The surface this nanobody covers on bacterial riboflavin kinase is mostly loops, which offer aromatic side chains to pack against and exposed backbone for hydrogen bonding.

Target sequence: MSDWIQVKGSVKKGHGVASGKSGDPRFPKGTIAMQKPLFAEQGLDISGYFLGTINVSIYPYRYEIEKPKYTFRDIKWAKEEPAEDFSFFDCRIILNSGEKFEGLVYYPHPETKPEHFQEPEVLEIMTPFIQDLKYEDEVVLELDRRQIEIHKS

Starting nanobody: QVQLQESGGGLVQAGGSLRLSCAAAGRTFSIKMMGWFRQAPGKEREFVGTMQLVDDNTYYADSVKGRFIISRDNAKNTVYLQMNSLKPEDTAVYYCAASEDQGNPGRDYDYWGQGTQVTVSS

Co-folded model of the target and the binder:
């Protein structure tokens, strides 16, 4: 049973490794494109999704994982990288127009890819292609509180 | 740095076809998306269509879907816009755009061409 909550967010430019923006020669197709067949092997087919993420800041709120819809462990998607854990959470993104898209929060686990700083206010959202979205647009995310919890920071 | 150059614009009768080309030069290995926008006089620039270069997935505005086709030459950093069944409403300056970001905001692009005029007469 879902327990939907809404949180306002702002679309942000990402660092692009998941989408391949960095131009990193190790990942010429982008990371999600390389990961897609492995997720399919685990039972998650993302064929209808744009192969990239929308970065949404929910500042001043933060998120914490509760019980992801999917968790895949020890995914070896690139020879040059250690295996990673990935979790996914149901979400919807609602544009200023009121147009709503079904999606998934994409969460590469930080313990398998340590960062200098965690960005607990930025969610990476997978959706079908959204033509009318711009950086800095305000959006509303619908998240399932049973999967992911939102706190004021 | 990336430079984009459009070509192939011109005058065409309603119902006709044109093919636009967009050649990319410079740091082209970093480009992940290439697409087309257009701007009619007195109107805001609008999305026409785009291609995700990783696997050639294409996406189109509803107003052109089924009439316009984006393709590319894999040997070159060149994308094409094949415009069929043209209408006077398609009259605009057409801009090529490219992005180093493969994220899903469909309207923000890092590099823009100078534009090529397409005029569709009735």
């Amino acid at each position: 049973m879902s327990d939907w909550i809404q949180v306002k967010g702002s679309v942000k430019k990402g660092h692009g490794v998941a989408s391949g923006k960095s131009g990193d020669p190790r990942f010429p197709k982008g990371t999600i494109a390389m990961q897609k067949p492995l997720f399919a092997e685990q039972g998650l087919d993302i064929s209808g999704y744009f192969l990239g993420t929308i970065n949404v800041s929910i500042y001043p709120y933060r998120y914490e994982i509760e019980k992801p819809k999917y968790t895949f462990r020890d995914i070896k998607w690139a020879k040059e990288e250690p295996a990673e854990d990935f979790s996914f959470f149901d979400c919807r993104i609602i544009l200023n127009s009121g147009e709503k898209f079904e999606g998934l929060v994409y969460y590469p686990h930080p313990e398998t890819k340590p960062e200098h700083f965690q960005e607990p206010e930025v969610l990476e959202i997978m959706t079908p292609f959204i033509q009318d979205l711009k950086y800095e647009d305000e959006v509303v995310l619908e998240l399932d509180r049973r999967q992911i919890e939102i706190h004021k920071s | 740095q990336v430079q984009l150059q459009e070509s192939g614009g011109g005058l065409v009768q309603a119902g006709g076809s044109l093919r636009l080309s967009c050649a990319a030069a410079g740091r082209t290995f970093s480009i992940k998306m290439m697409g087309w926008f257009r701007q009619a006089p007195g109107k805001e620039r609008e999305f026409v269509g785009t291609m995700q270069l990783v696997d050639d997935n294409t996406y189109y505005a509803d107003s052109v879907k089924g009439r316009f086709i984006i393709s590319r030459d894999n040997a070159k950093n060149t994308v094409y816009l094949q415009m069929n069944s043209l209408k006077p409403e398609d009259t605009a300056v057409y801009y090529c755009a490219a992005s180093e970001d493969q994220g899903n905001p469909g309207r923000d692009y890092d590099y823009w061409g100078q534009g090529t005029q397409v005029t569709v007469s009735s």

All structures and binding outcomes here are computational estimates, and none has been measured. Residues are numbered sequentially along each chain, not by an antibody scheme. Each trial mutates the template, meaning the best binder so far.

## Trial 1: S30A

Q: The binder's Ser30, in CDR1, has no steady contact with the target. Briefly, what is the expected effect of S30A on binding?

A: Little effect is expected, and the template stays. Ala30 also finds no lasting partner, suggesting that the hydroxyl contributes little.

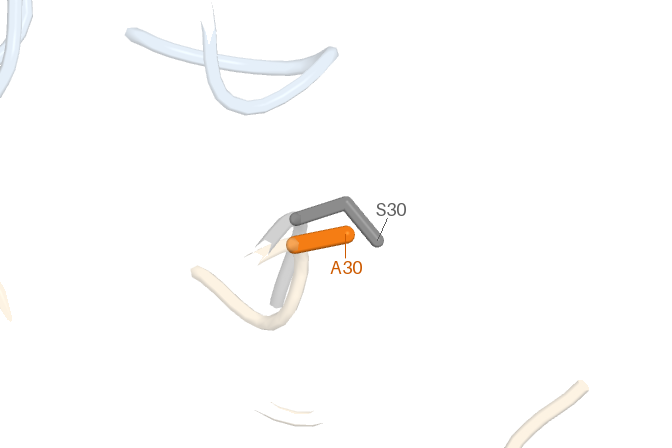
The S30A site, with the old side chain gray and the new one orange; target residues, blue in close-ups, are too distant to appear here. These views use one predicted model apiece and draw its polar contacts as dashes; the text follows the consensus of the predictions, so the two can differ.

## Trial 2: N104S/R107F/D108F

Q: In CDR3, Asn104 hydrogen-bonds to the target's Thr53, Thr127, Pro128 and Ile130, Arg107 forms a salt bridge with its Asp132, and Asp108 bonds to its Tyr135 backbone. In which direction does N104S/R107F/D108F push binding?

A: Downward, by prediction, so the template is kept. Phe107 still lies against the target, but Ser104 and Phe108 only graze it. Losing so many polar contacts probably hurts, though no single mutation can be blamed.

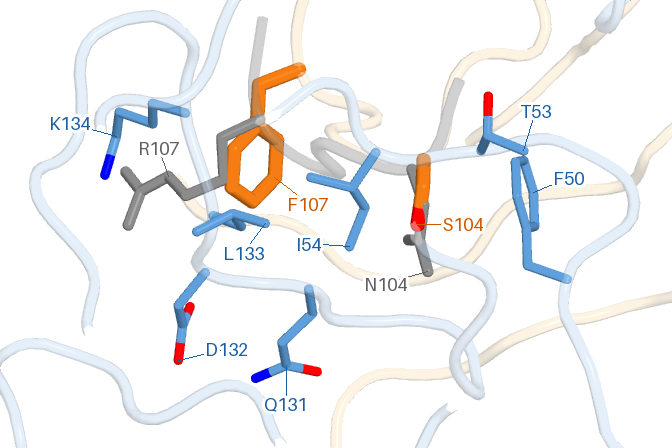
N104S and R107F near target Phe50, Thr53 and Asp132.

## Trial 3: F29M/D55R/D101E

Q: Binder Phe29 and Asp55 just brush target Gly23 and Leu51, respectively, while CDR3's Asp101 hydrogen-bonds to target Tyr135. In what direction, if any, would F29M/D55R/D101E move binding?

A: Sharply downward in the prediction, and the mutations are dropped. The binder cannot be placed reliably, so contacts offer no explanation.

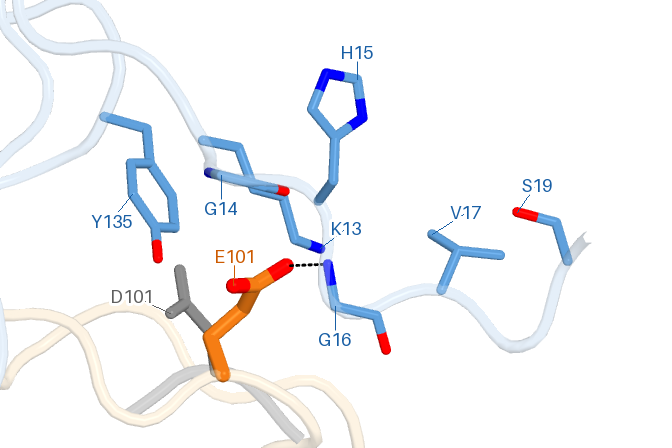
D101E near target Lys13, Ser19 and Tyr135.

## Trial 4: K32H

Q: Lys32, in CDR1, makes glancing contact with target Gly23. How would binding shift if the binder took on K32H?

A: It is predicted to strengthen, and this variant becomes the template. His32 touches Gly23 just as lightly, and binder Asn104 loses its bonds to target Thr127 and Pro128, so the contacts do not explain the gain.

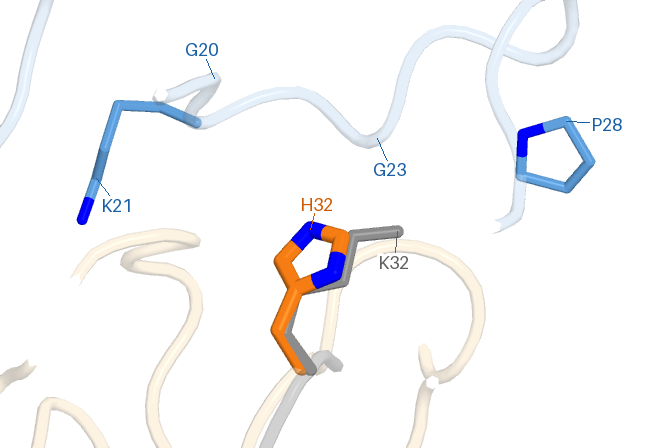
K32H near target Gly20, Lys21, Gly23 and Pro28.

## Trial 5: D108L

Q: Binder Asp108 rests against target Lys134 and Tyr135 and hydrogen-bonds to the latter's backbone. How does D108L change binding?

A: It severely erodes predicted binding, so Asp108 stays. Leu108 only packs against Tyr135, and the salt bridge from binder Asp110 to target Lys13 disappears. Leucine's side chain cannot accept a hydrogen bond, which probably removes an anchor for CDR3.

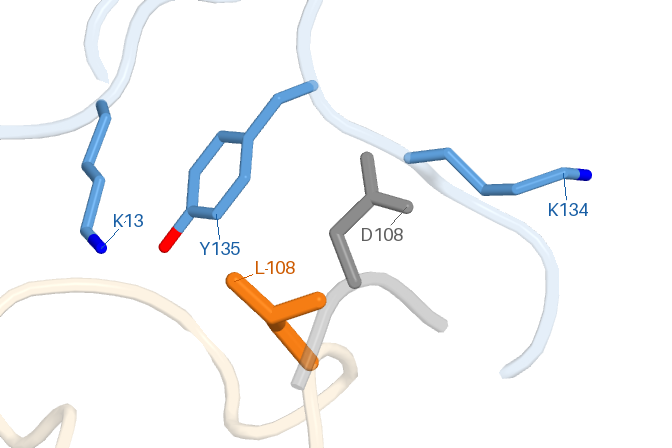
D108L beside target Lys13, Lys134 and Tyr135.

## Trial 6: V54K/Y59L/N104L

Q: In CDR2, Val54 meets target Lys29 and Ala33, and Tyr59 covers target Phe50 and Phe129, two rings that binder Asn104 also touches. Does V54K/Y59L/N104L represent an improvement?

A: No, a large regression is predicted, and the template stands. No trustworthy pose emerges, so the cause cannot be traced.

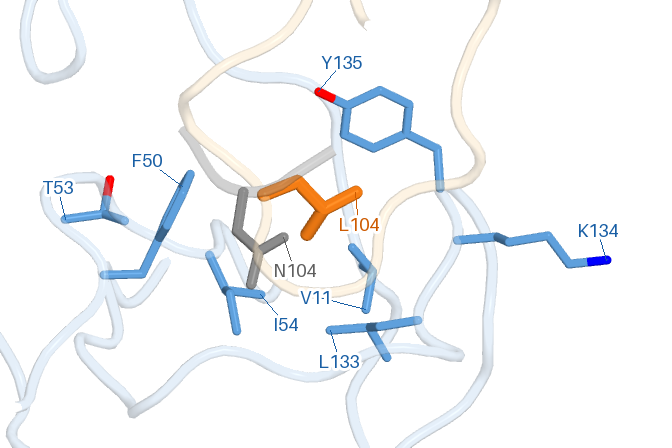
N104L near target Phe50, Thr53 and Ile54.

## Trial 7: R107L

Q: In the current template, Arg107 leans on target Asp132, without its original salt bridge, and pairs backbone to backbone with target Leu133. What effect is expected from R107L?

A: It is expected to enhance binding and joins the template. Leu107 keeps the backbone bond and packs against target Gln131, Asp132 and Lys134. A compact nonpolar group may fit the carbon portions of those side chains better than flexible arginine does.

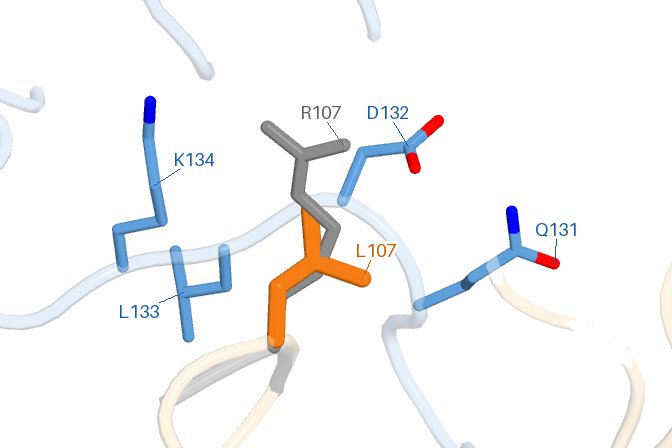
R107L alongside target Gln131 through Lys134.

## Trial 8: S30Y/H32S/Y59M

Q: Binder Ser30 and His32 skim target Ser22 and Gly23, while CDR2's Tyr59 sits on target Phe50 and Phe129. Which way does S30Y/H32S/Y59M push binding?

A: Far downward, as computed, and the set is discarded. Met59 still reaches both rings, but Tyr30 and Ser32 make no steady contact, and binder Leu107 loses its backbone bond. Weaker aromatic packing, a disengaged CDR1 or both could be responsible.

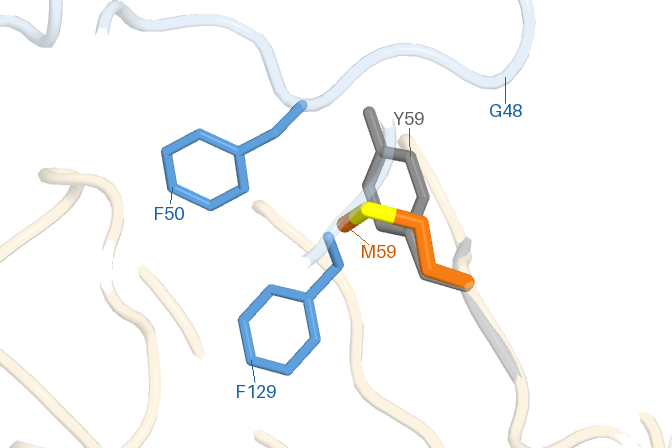
Y59M near target Phe50 and Phe129, with the old binder laid onto the new pose.

## Trial 9: Q52I/G106L/L107W

Q: CDR2's Gln52 hydrogen-bonds to the backbone of target Leu51. In CDR3, Gly106 lightly touches the target stretch around Gln131, against which Leu107 packs. Where, if anywhere, would Q52I/G106L/L107W move binding?

A: Steeply downward in the model, so the template is unchanged. Ile52 loses the bond, Leu106 presses on target Phe129, Gln131 and Leu133, and Trp107 reaches target Val11 and Lys13. The pose shifts, suggesting that the added bulk does not fit the original arrangement.

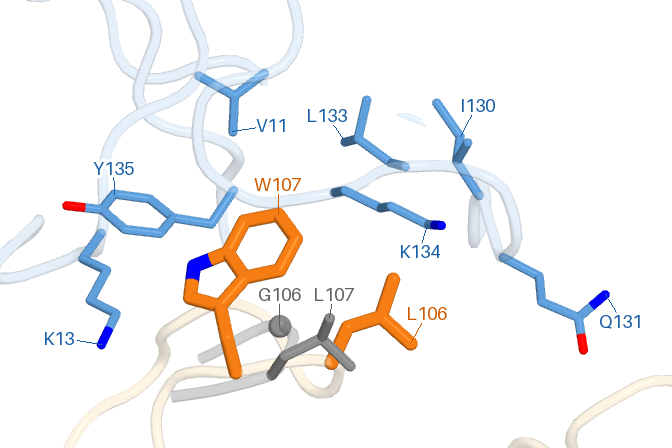
G106L and L107W near target Val11, Lys13 and Leu133, with the old binder laid onto the new pose.

## Trial 10: D108N

Q: Binder Asp108 still contacts target Lys134 and bonds to the backbone of target Tyr135. How would binding shift with D108N?

A: It is predicted to hold about steady, so the template keeps aspartate. Asn108 preserves those contacts and adds a bond to the backbone of target Leu133. Taken with D108L, this suggests that hydrogen bonding matters more here than charge.

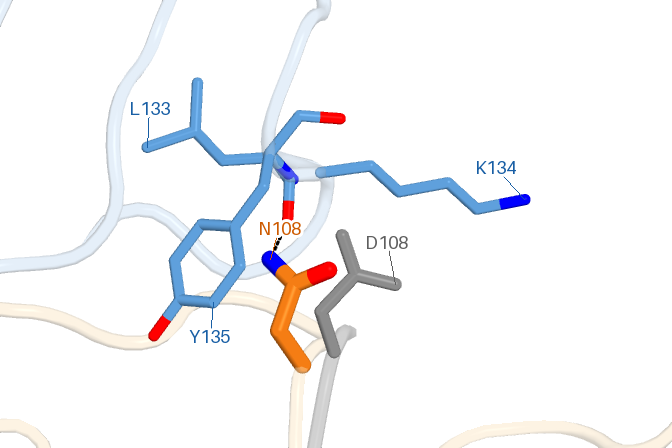
D108N beside target Leu133, Lys134 and Tyr135.

## Trial 11: S30A/Q102E/P105R

Q: Binder Ser30 grazes target Ser22 and Gly23. In CDR3, Gln102 rests on target Gly20, and Pro105 now only brushes target Leu133 and Tyr135. How, in short, does S30A/Q102E/P105R change binding?

A: It boosts predicted binding, and all three mutations enter the template. Ala30 has no steady partner, Glu102 meets target Ser19, and Arg105 lies along target Leu133 to Tyr135, hydrogen-bonding to the tyrosine. Binder Asn104 regains its bonds to target Thr127 and Pro128. Since S30A alone changes little, the CDR3 pair is the likelier cause, though their shares cannot be separated.

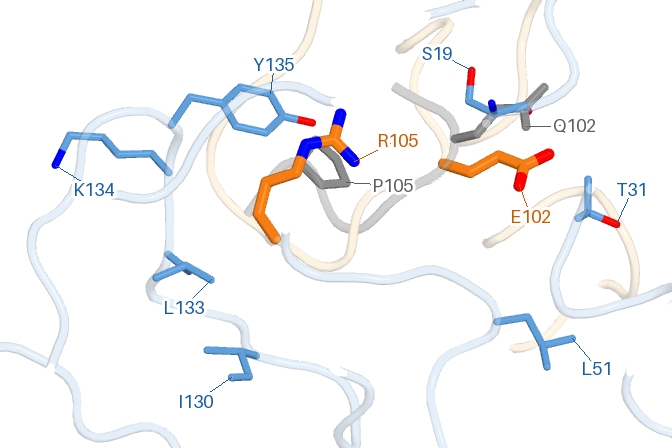
Q102E and P105R near target Ser19, Leu133 and Tyr135.

## Trial 12: R105W

Q: Binder Arg105 both packs against and hydrogen-bonds to target Tyr135. Is R105W an improvement?

A: No, it is a large predicted regression, and arginine stays. Trp105 contacts target Val11, Leu133 and Lys134 but leaves Tyr135, while binder Asn104 loses its backbone bond to target Thr53. The broad, rigid ring probably displaces the loop.

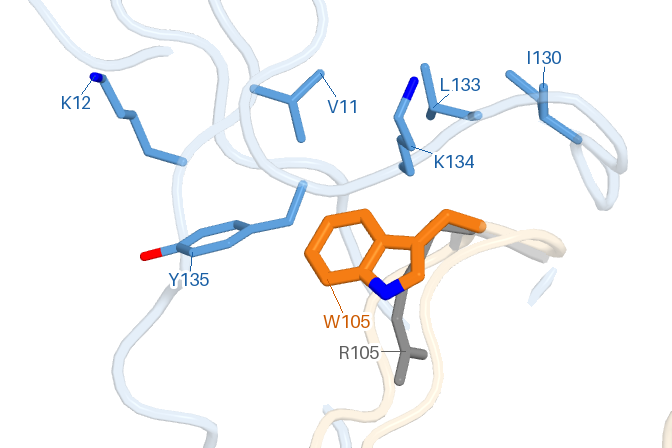
R105W near target Val11, Leu133 and Tyr135.

## Trial 13: T50V/N104Y/R105K

Q: CDR2's Thr50 touches target Phe129. Binder Asn104 bonds to target Thr53, Thr127, Pro128 and Ile130, and Arg105 to target Tyr135. In which direction does T50V/N104Y/R105K push binding?

A: Strongly downward, by prediction, so none is adopted. Val50 keeps its contact, but Tyr104 bonds only to the backbone of target Ile130 and Gln131, and Lys105 merely packs against Tyr135. Tyrosine may be too large for asparagine's niche, although the trial does not isolate it.

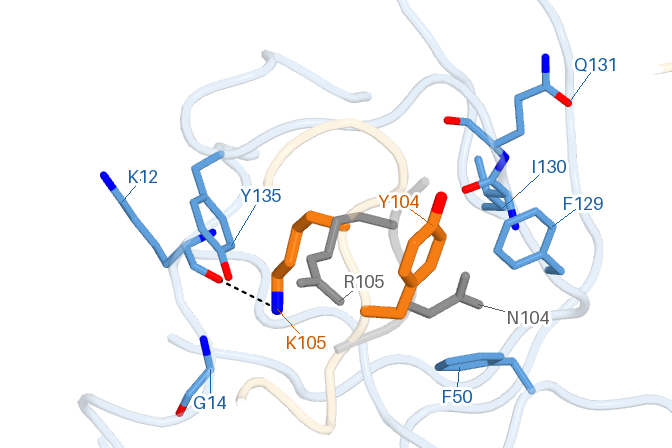
N104Y and R105K near target Phe50, Phe129 and Tyr135.

## Trial 14: M33F/E102N/D108Y

Q: CDR1's Met33 lies on target Phe50, while binder Glu102 meets target Ser19 and Asp108 holds the backbone of target Tyr135. In what direction, if any, would M33F/E102N/D108Y move binding?

A: Far downward in the computation, leaving the template as it is. Replacing the small polar group at 108 may contribute, but without a dependable pose this remains a guess.

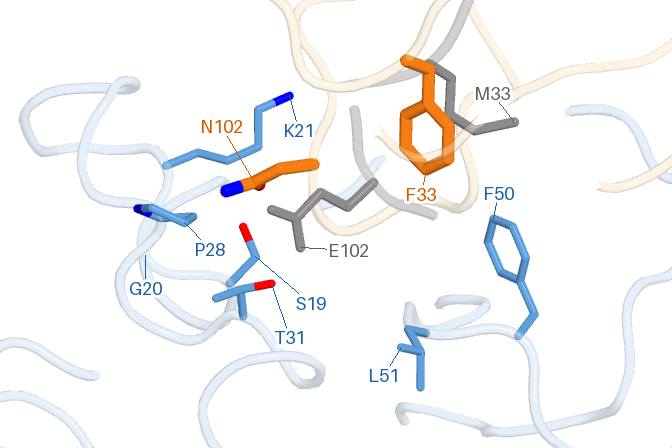
E102N and M33F near target Ser19, Phe50 and Leu51.

## Trial 15: G106Q

Q: Binder Gly106 now makes backbone-to-backbone hydrogen bonds with target Ile130, Gln131 and Leu133. How would binding shift on taking up G106Q?

A: It is expected to weaken greatly, so glycine stays. Gln106 packs against target Phe129 and Gln131, but all three bonds vanish, as does that of neighbouring Leu107. Having no side chain probably lets glycine bring the two backbones close together.

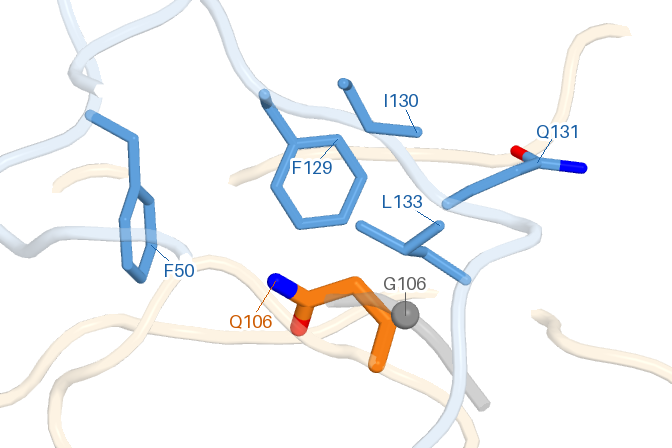
G106Q near target Phe129, Ile130, Gln131 and Leu133.

## What this target wants

The best design carries S30A/K32H/Q102E/P105R/R107L. Its interface is modelled with confidence, and it is predicted to bind far better than the starting nanobody.

Final sequence: QVQLQESGGGLVQAGGSLRLSCAAAGRTFAIHMMGWFRQAPGKEREFVGTMQLVDDNTYYADSVKGRFIISRDNAKNTVYLQMNSLKPEDTAVYYCAASEDEGNRGLDYDYWGQGTQVTVSS

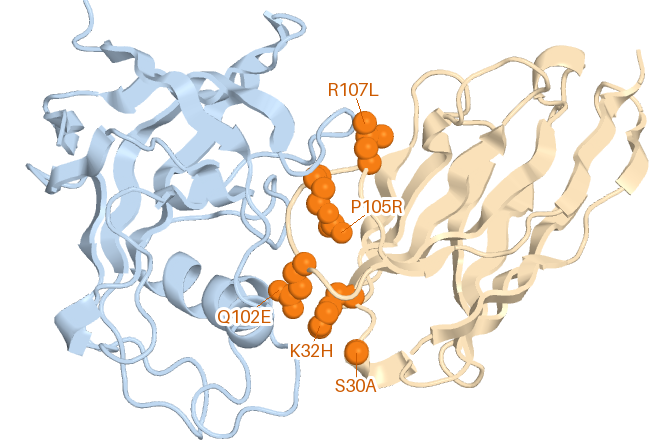
The final complex, with the target pale blue, the binder pale orange and the side chains that differ from the start as orange spheres.

The predictions favor a CDR3 that hydrogen-bonds closely along the target's loop from Thr127 to Tyr135. That means compact, polar Asn104, glycine at 106, and a small hydrogen-bond acceptor, aspartate or asparagine, at 108. Arginine is preferred to tryptophan at 105, and leucine to arginine at 107. In CDR1, His32 is favored for reasons the contacts leave unclear.

The favored design also covers target Phe50 and Phe129 with binder Met33, Phe47, Thr50, Gln52 and Tyr59, and pairs binder Asp110 with target Lys13, though none of these positions is tested alone. The predictions argue against large rings at binder positions 104 and 105, bulk at 106 and a nonpolar side chain at 108: extra packing appears to be a poor trade for hydrogen bonds to this target's backbone.